# Fitting a nanobody to a ParE toxin

How can one binder suit a surface that mixes oily side chains, charges of both signs and exposed backbone? That is the problem at this site on Toxin ParE1/3/4 from Falsiroseomonas, where helices meet a strand. Nonpolar groups favor burial, while polar groups need partners to replace the water they lose.

Target sequence: MLRLRFFPAAIADLVDTRAYVADHRPASAGPLVDRLIDRVRLLADHPDAGERLPRLGPGVRRLTEAPYVILYRTTAEEVQVLRILHGARRITRRALPPG

Starting nanobody: QVQLQESGGGLVQAGGSLRLSCAVSGINVNDATMYWYRQAPGKQRELVAIIIVFDNTNYADSAKGRFTISRDNTKNTVYLQMDNLKPEDTAVYYCNALVRGRDYWGQGTQVTVSS

Modelled complex:
């Protein structure tokens, strides 16, 4: 089982997502955040669950929890959650946090 | 039934420190996303700090470098260590737990920072 690390940008994405959904659909915000976190927990045991995205860099994958996409990268020691983005957004290398 | 009880607030001089505690019952803090919010008189409630799965943390810009969120699983308690306090940190601080899609809130603890 690999360690699971959220990059600061991914945590900020989660906070922003909760705030956005709460403003528009208050009852949906909590359940959505829980679903996103539960999908991320899966990656500690199943780091290969997501679709490979080699155009974004070595080891980069995405895991879908519609309408959101979890961008992550696997290394030998950890799963790194890079971003949590709405699926309508175009995903480029510039969306990835440094490091 | 889930209950959150904040403690550790009080009056402190600018530059001082406080540690807030949020004692949790009815759930395991490891199963929840835990937040600290604050609300000053006449202002909107604002996020201060968050701790999520595997002790991943993040902070509001106003708190970075001065505040630290942590948890102690054996005491089922979440902490907010507040260092180098400023008068603008004066607020009621609230602990919030999100678990299984539901929000639970404590009653809050007053922090007052004097110059």
């Amino acid at each position: 089982m690999l360690r699971l690390r959220f990059f600061p940008a991914a945590i900020a994405d989660l906070v922003d997502t909760r705030a956005y959904v709460a403003d528009h659909r208050p009852a949906s915000a909590g359940p959505l955040v829980d679903r996103l976190i539960d999908r991320v927990r899966l990656l500690a045991d199943h780091p290969d669950a997501g679709e490979r995205l080699p155009r974004l860099g070595p080891g980069v994958r995405r895991l879908t929890e519609a309408p959101y996409v979890i961008l992550y990268r696997t290394t030998a020691e950890e799963v790194q959650v890079l971003r949590i983005l709405h699926g309508a957004r175009r995903i480029t290398r510039r969306a990835l946090p440094p490091g | 039934q889930v209950q959150l009880q904040e403690s550790g607030g009080g009056l402190v001089q600018a530059g001082g420190s406080l540690r807030l505690s949020c004692a949790v019952s009815g759930i395991n803090v490891n199963d929840a996303t835990m937040y600290w919010y604050r609300q000053a008189p006449g202002k909107q409630r604002e996020l201060v700090a968050i701790i999520i799965v595997f002790d991943n943390t993040n902070y509001a810009d106003s708190a970075k470098g001065r505040f630290t969120i942590s948890r102690d699983n054996t005491k089922n308690t979440v902490y907010l260590q507040m260092d180098n306090l400023k008068p603008e940190d004066t607020a009621v601080y609230y602990c919030n737990a999100l678990v299984r899609g539901r929000d639970y809130w404590g009653q809050g603890t007053q922090v007052t920072v004097s110059s």

All structures and binding outcomes here are computed, and none has been measured. Residues are numbered sequentially along each chain, not by an antibody scheme. Every substitution is in the binder, and each mutant is built on and compared with the running best, initially the starting nanobody.

## 1. I52R/N96R

Is the I52R/N96R mutant predicted to be a stronger binder than the running best?

Result: No, far weaker. Binder Ile52, in CDR2, lies against target Phe6 and Ile11, while binder Asn96, in CDR3, grazes target Arg18. The mutant cannot be placed reliably on the target. Charging a nonpolar contact and bringing arginine near arginine are both plausible costs, but the pair cannot separate them.

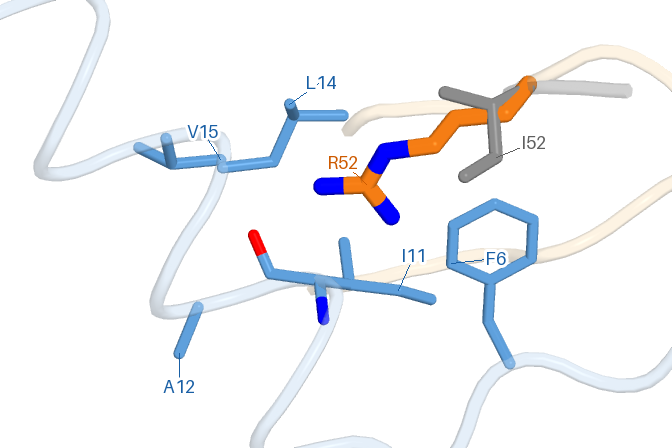
I52R laid onto the earlier design's pose, with the old side chain gray, the new one orange, and target residues, including Phe6 and Ile11, blue. Throughout, dashed lines are the polar contacts of just the one model drawn; the text goes by what most predictions agree on, which may be fewer bonds.

## 2. N58D

How does N58D rate as a change to predicted binding?

Result: Neutral, most likely. In CDR2, Asp58 rests on target Ile11 as Asn58 does, although binder Ile50 loses contact with target Val15. The similar shapes may explain the tolerance. Asn58 stays.

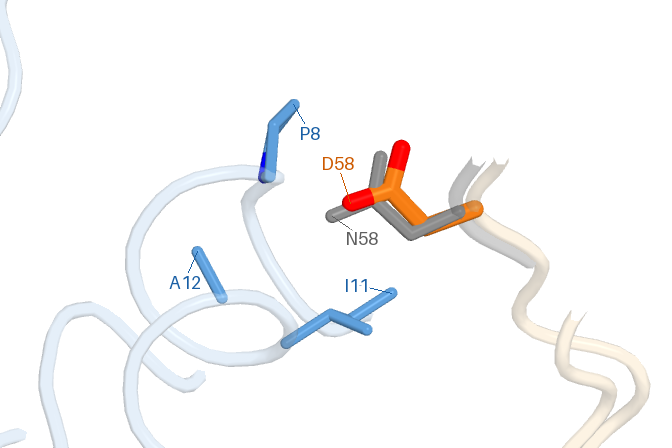
N58D beside target Pro8, Ile11 and Ala12.

## 3. T33R/N56V

Is T33R/N56V predicted to bind the target more strongly?

Result: No, it appears to bind far more weakly. Binder Thr33, in CDR1, only brushes target Ile37. Binder Asn56, in CDR2, hydrogen-bonds to the backbone of target Leu4 and Phe6 and leans on target Arg5 and Phe6. No dependable complex emerges. Valine's side chain cannot make those bonds, but the bulky arginine could also be responsible.

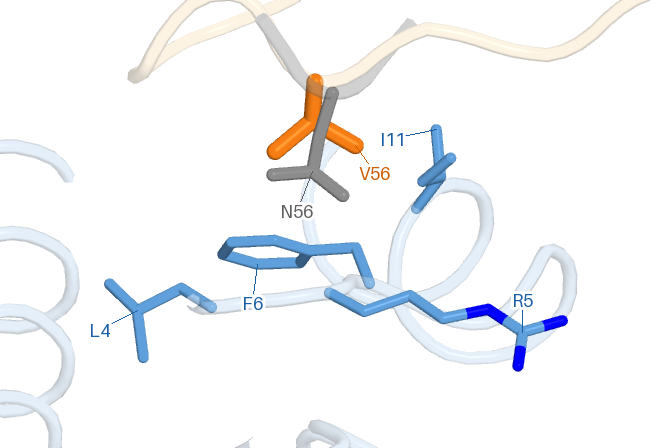
N56V beside target Leu4, Arg5 and Phe6.

## 4. T57S

Would T57S make the modelled binding worse or better?

Result: Neither. Threonine and serine at this CDR2 position both just reach target Ile11, so the missing methyl group probably does little for the interface. Thr57 stays.

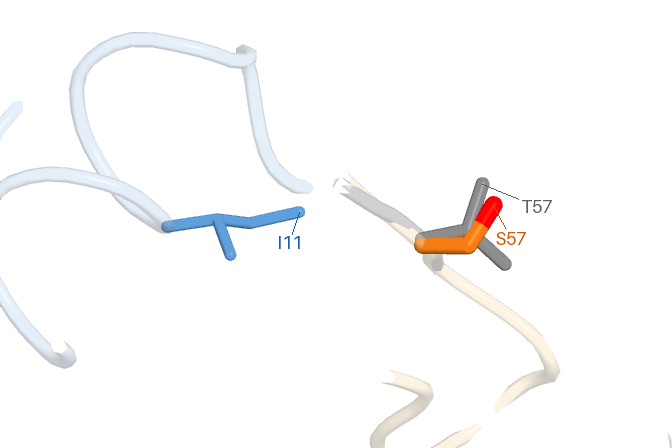
T57S near target Ile11.

## 5. F54T/D103W

Do the predictions make F54T/D103W worth synthesizing for tighter binding?

Result: No, it probably binds far worse. Binder Phe54, in CDR2, covers target Leu4, and binder Asp103, in CDR3, forms a salt bridge with target Arg18. The mutant's position on the target is uncertain. Tryptophan cannot keep that charge pairing, a plausible cost, though neither substitution is tested alone.

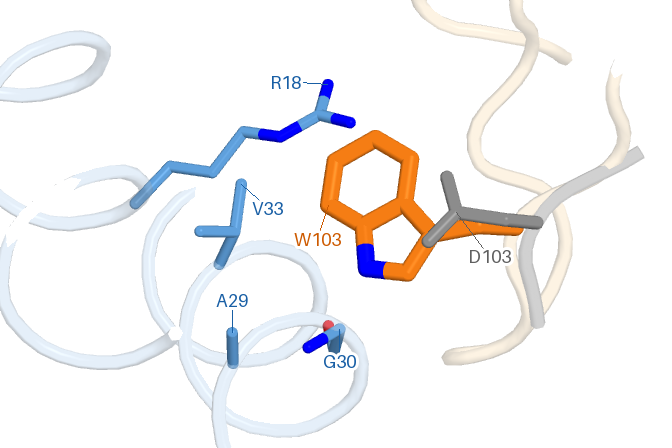
D103W near target Arg18, Gly30 and Val33.

## 6. N56L

How does N56L look for predicted binding?

Result: Very poor, with a large deterioration. The model finds no convincing way to seat this mutant. Leucine is close to asparagine in size but offers no side-chain hydrogen bonds to the backbone of target Leu4 and Phe6. This single substitution suggests that the target strand needs a polar partner here.

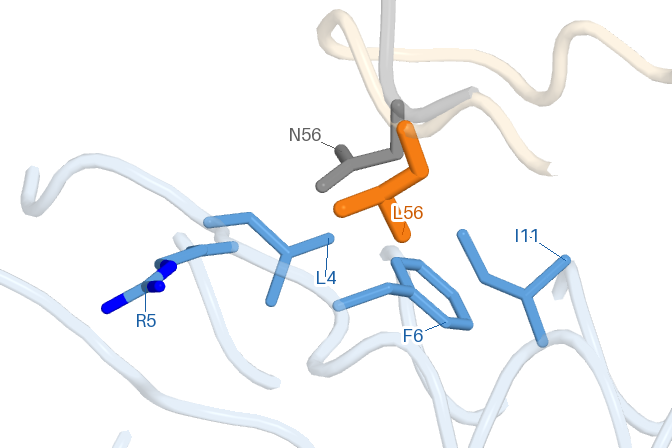
N56L laid onto the earlier design's pose, beside target Leu4, Arg5 and Phe6.

## 7. G101E

Is the G101E mutant expected to be a stronger binder than the running best?

Result: No, weaker. Binder Gly101, in CDR3, hydrogen-bonds through its backbone to target Asp34. Glutamate keeps that bond and adds contact with target Pro31, yet fares worse. The loop may need glycine's flexibility, and a carboxylate is an awkward neighbor for an aspartate.

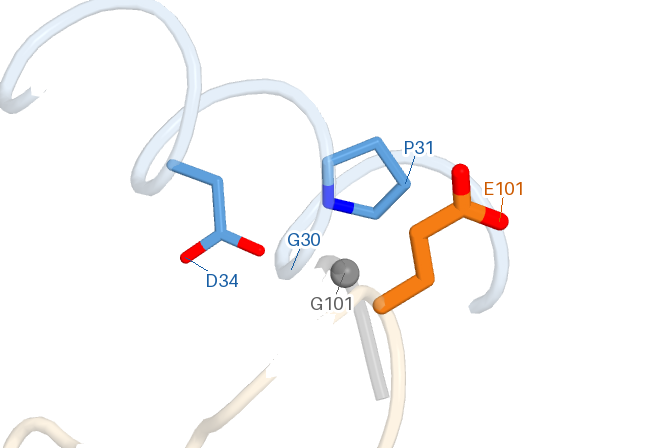
G101E beside target Gly30, Pro31 and Asp34.

## 8. V53I/V99F

How does V53I/V99F rate for computed binding?

Result: Beneficial, most likely. In CDR2, Ile53 fits against target Phe6, Ile37 and Arg41, as Val53 does. In CDR3, Phe99 skims target Asp34, as Val99 does, while binder Leu98 gains contact with that aspartate. Isoleucine may fill its largely nonpolar niche better, but neither substitution can be credited alone. Both enter the running best.

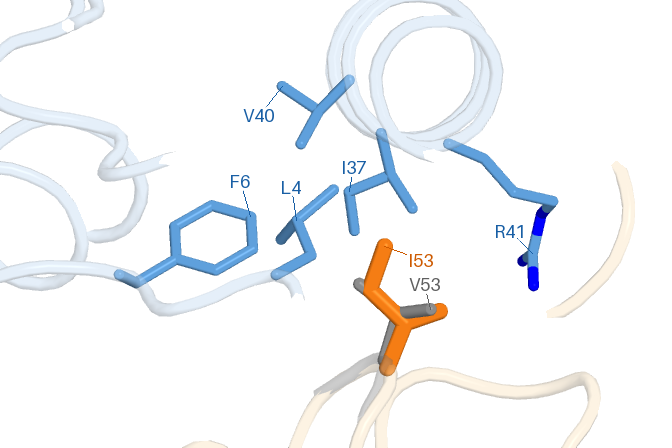
V53I among target Phe6, Ile37 and Arg41.

## 9. G101E

With Ile53 and Phe99 in place, is G101E predicted to bind more strongly?

Result: No, it appears to bind far more weakly. The backbone bond to target Asp34 survives, but Glu101 now presses on both target Pro31 and Asp34, putting negative charges close together. Repulsion probably adds to the cost of losing glycine, and a new contact between binder Ile52 and target Ile37 does not compensate.

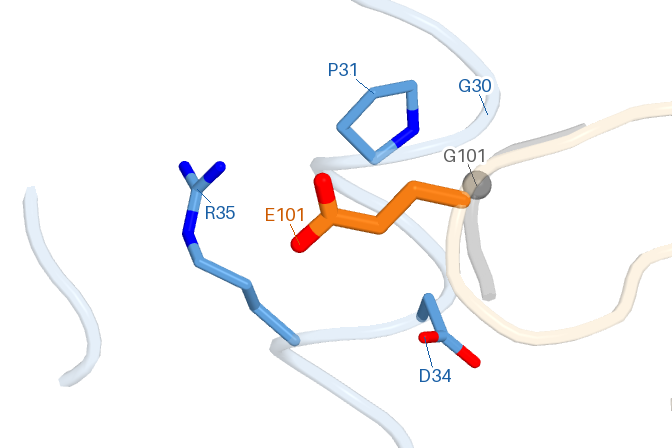
G101E near target Pro31, Asp34 and Arg35.

## 10. I50L/D103H

Would I50L/D103H leave the predicted binding worse or better?

Result: Much worse. In the running best, CDR2's Ile50 contacts target Ile11 and Val15, and binder Asp103 pairs with target Arg18. The mutant yields no trustworthy arrangement. Histidine removes the negative charge, while leucine reshapes a nonpolar contact, and either could matter.

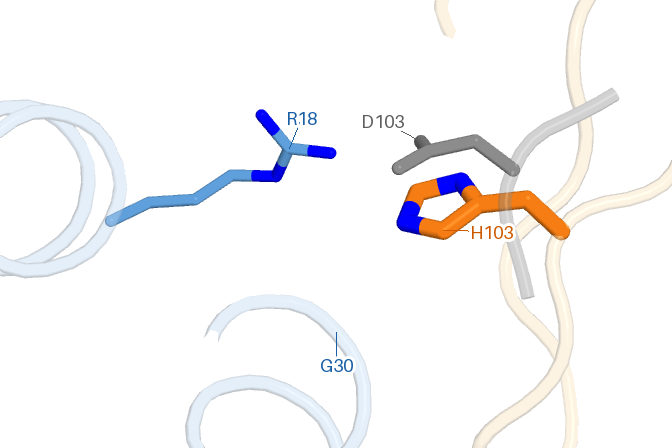
D103H near target Arg18 and Gly30.

## 11. G101S

Is G101S worth making if the goal is tighter predicted binding?

Result: No, it probably binds worse. Serine keeps the backbone bond to target Asp34, adds another hydrogen bond to it and touches target Pro31. These contacts do not explain the decline. Since neutral serine and acidic glutamate both lose, glycine's small size or backbone freedom probably matters beyond charge.

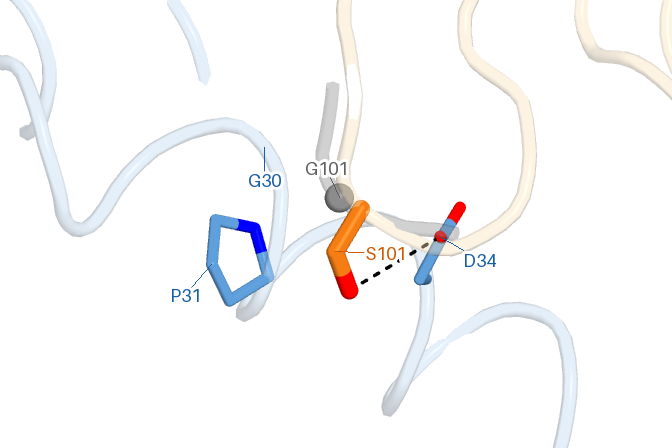
G101S beside target Pro31 and Asp34.

## 12. F99Y

How does F99Y look for modelled binding?

Result: Unremarkable, with binding about the same. Either ring makes only glancing contact with target Asp34, and tyrosine's hydroxyl gains no bond to the target. Phe99 stays.

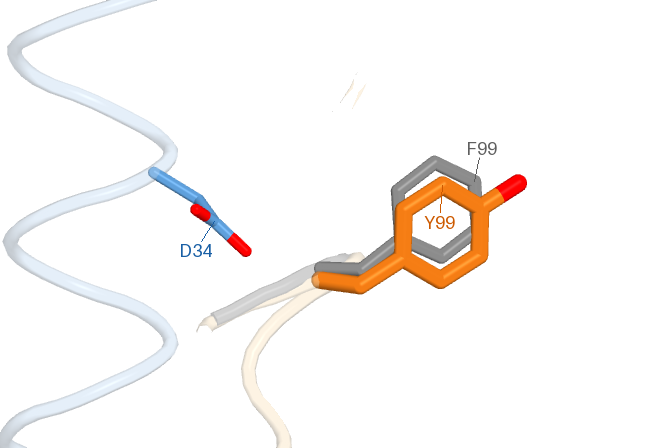
F99Y near target Asp34.

## 13. N56S

Is the N56S mutant predicted to be a stronger binder than the running best?

Result: No, roughly equivalent. In the running best, binder Asn56 touches target Arg5 and Phe6 and hydrogen-bonds to the latter's backbone. Serine gives up the arginine contact but keeps the rest. A small polar group that reaches the strand seems sufficient. Asn56 stays.

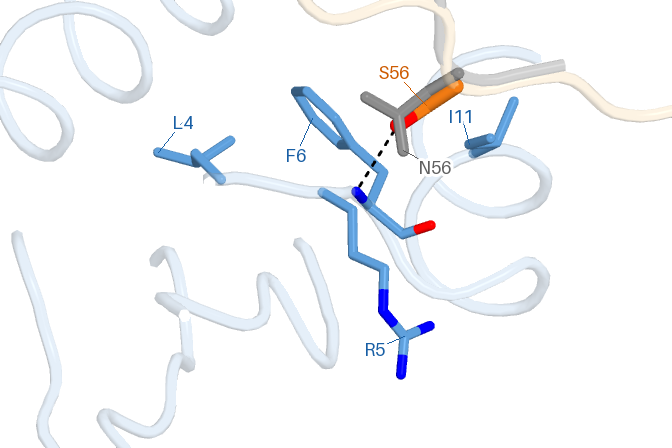
N56S beside target Leu4, Arg5 and Phe6.

## 14. N56L

How does N56L rate for predicted binding alongside Ile53 and Phe99?

Result: Very harmful, most likely. Once again the binding geometry is unresolved. Serine and asparagine can bond to the backbone of target Phe6, whereas leucine's side chain cannot, which supports a need for hydrogen bonding here.

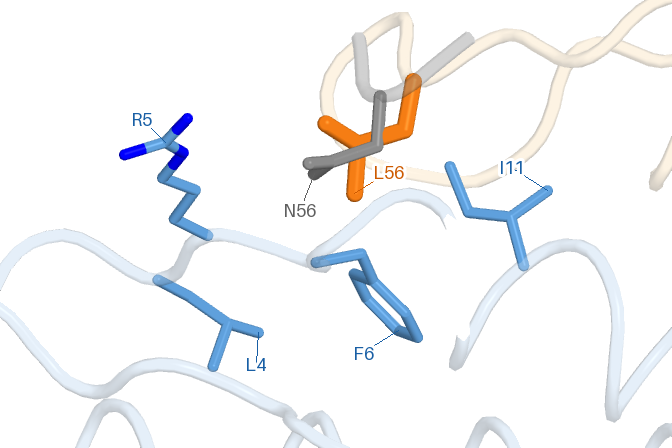
N56L near target Leu4, Arg5 and Phe6.

## 15. F54D

Is F54D predicted to bind the target more strongly?

Result: Yes, it appears to. Binder Phe54 simply rests on target Leu4. Aspartate keeps that contact and adds a hydrogen bond to the leucine's backbone, while binder Ile53 now reaches the same leucine. This stretch of strand appears to reward a polar partner over a large ring. Asp54 joins the running best.

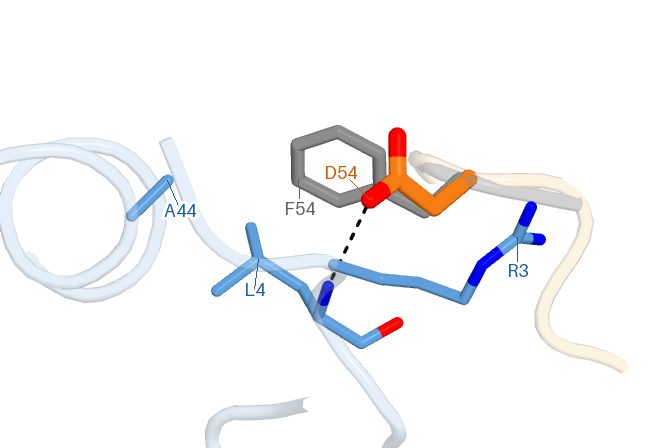
F54D beside target Arg3 and Leu4.

## 16. Y35D

Would Y35D make the expected binding worse or better?

Result: Better. Binder Tyr35, in CDR1, lies against target Arg18 and hydrogen-bonds to it, whereas aspartate forms a salt bridge. Binder Ile52 gains contact with target Ile37, but binder Ile50 and Ile52 both leave target Ile11, and binder Asn58 loses a hydrogen bond to the backbone of target Pro8. The charge pairing plausibly outweighs these losses. Asp35 joins the running best.

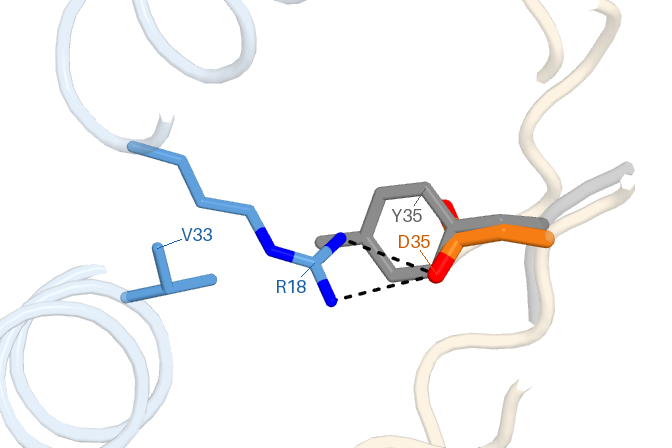
Y35D near target Arg18 and Val33.

## What this target wants

The best design overall carries Y35D/V53I/F54D/V99F. It is predicted to bind far better than the starting nanobody, and its modelled interface is confident.

Final sequence: QVQLQESGGGLVQAGGSLRLSCAVSGINVNDATMDWYRQAPGKQRELVAIIIIDDNTNYADSAKGRFTISRDNTKNTVYLQMDNLKPEDTAVYYCNALFRGRDYWGQGTQVTVSS

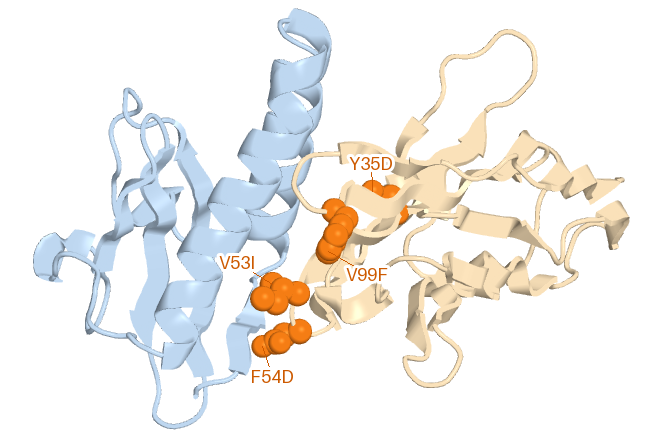
The final complex, with the target pale blue, the binder pale orange, and side chains that differ from the start as orange spheres.

The predictions favor acidic partners for target Arg18. Binder Asp35 and Asp103 both form salt bridges with it, and binder Asn96 adds a hydrogen bond. Along the target strand from Arg3 to Phe6, they favor compact polar residues that bond to backbone: aspartate at binder position 54, and asparagine or serine at 56.

The favored design keeps nonpolar side chains on the target's oily patches. Framework Leu47 and CDR2 Ile50 meet target Val15, binder Ile52 and Ile53 cover target Phe6 and Ile37, and binder Leu98 lies on target Gly30, Val33 and Asp34. Target Asp34 also takes hydrogen bonds from the backbone of binder Arg100 and Gly101, with glycine preferred at 101. Binder positions 57, 58 and 99 tolerate the conservative changes tried.

The predictions argue against leucine at binder position 56 and against serine or, especially, glutamate at 101. Arginine at 33, 52 or 96 and replacement of Asp103 also call for caution, though that evidence comes only from paired substitutions.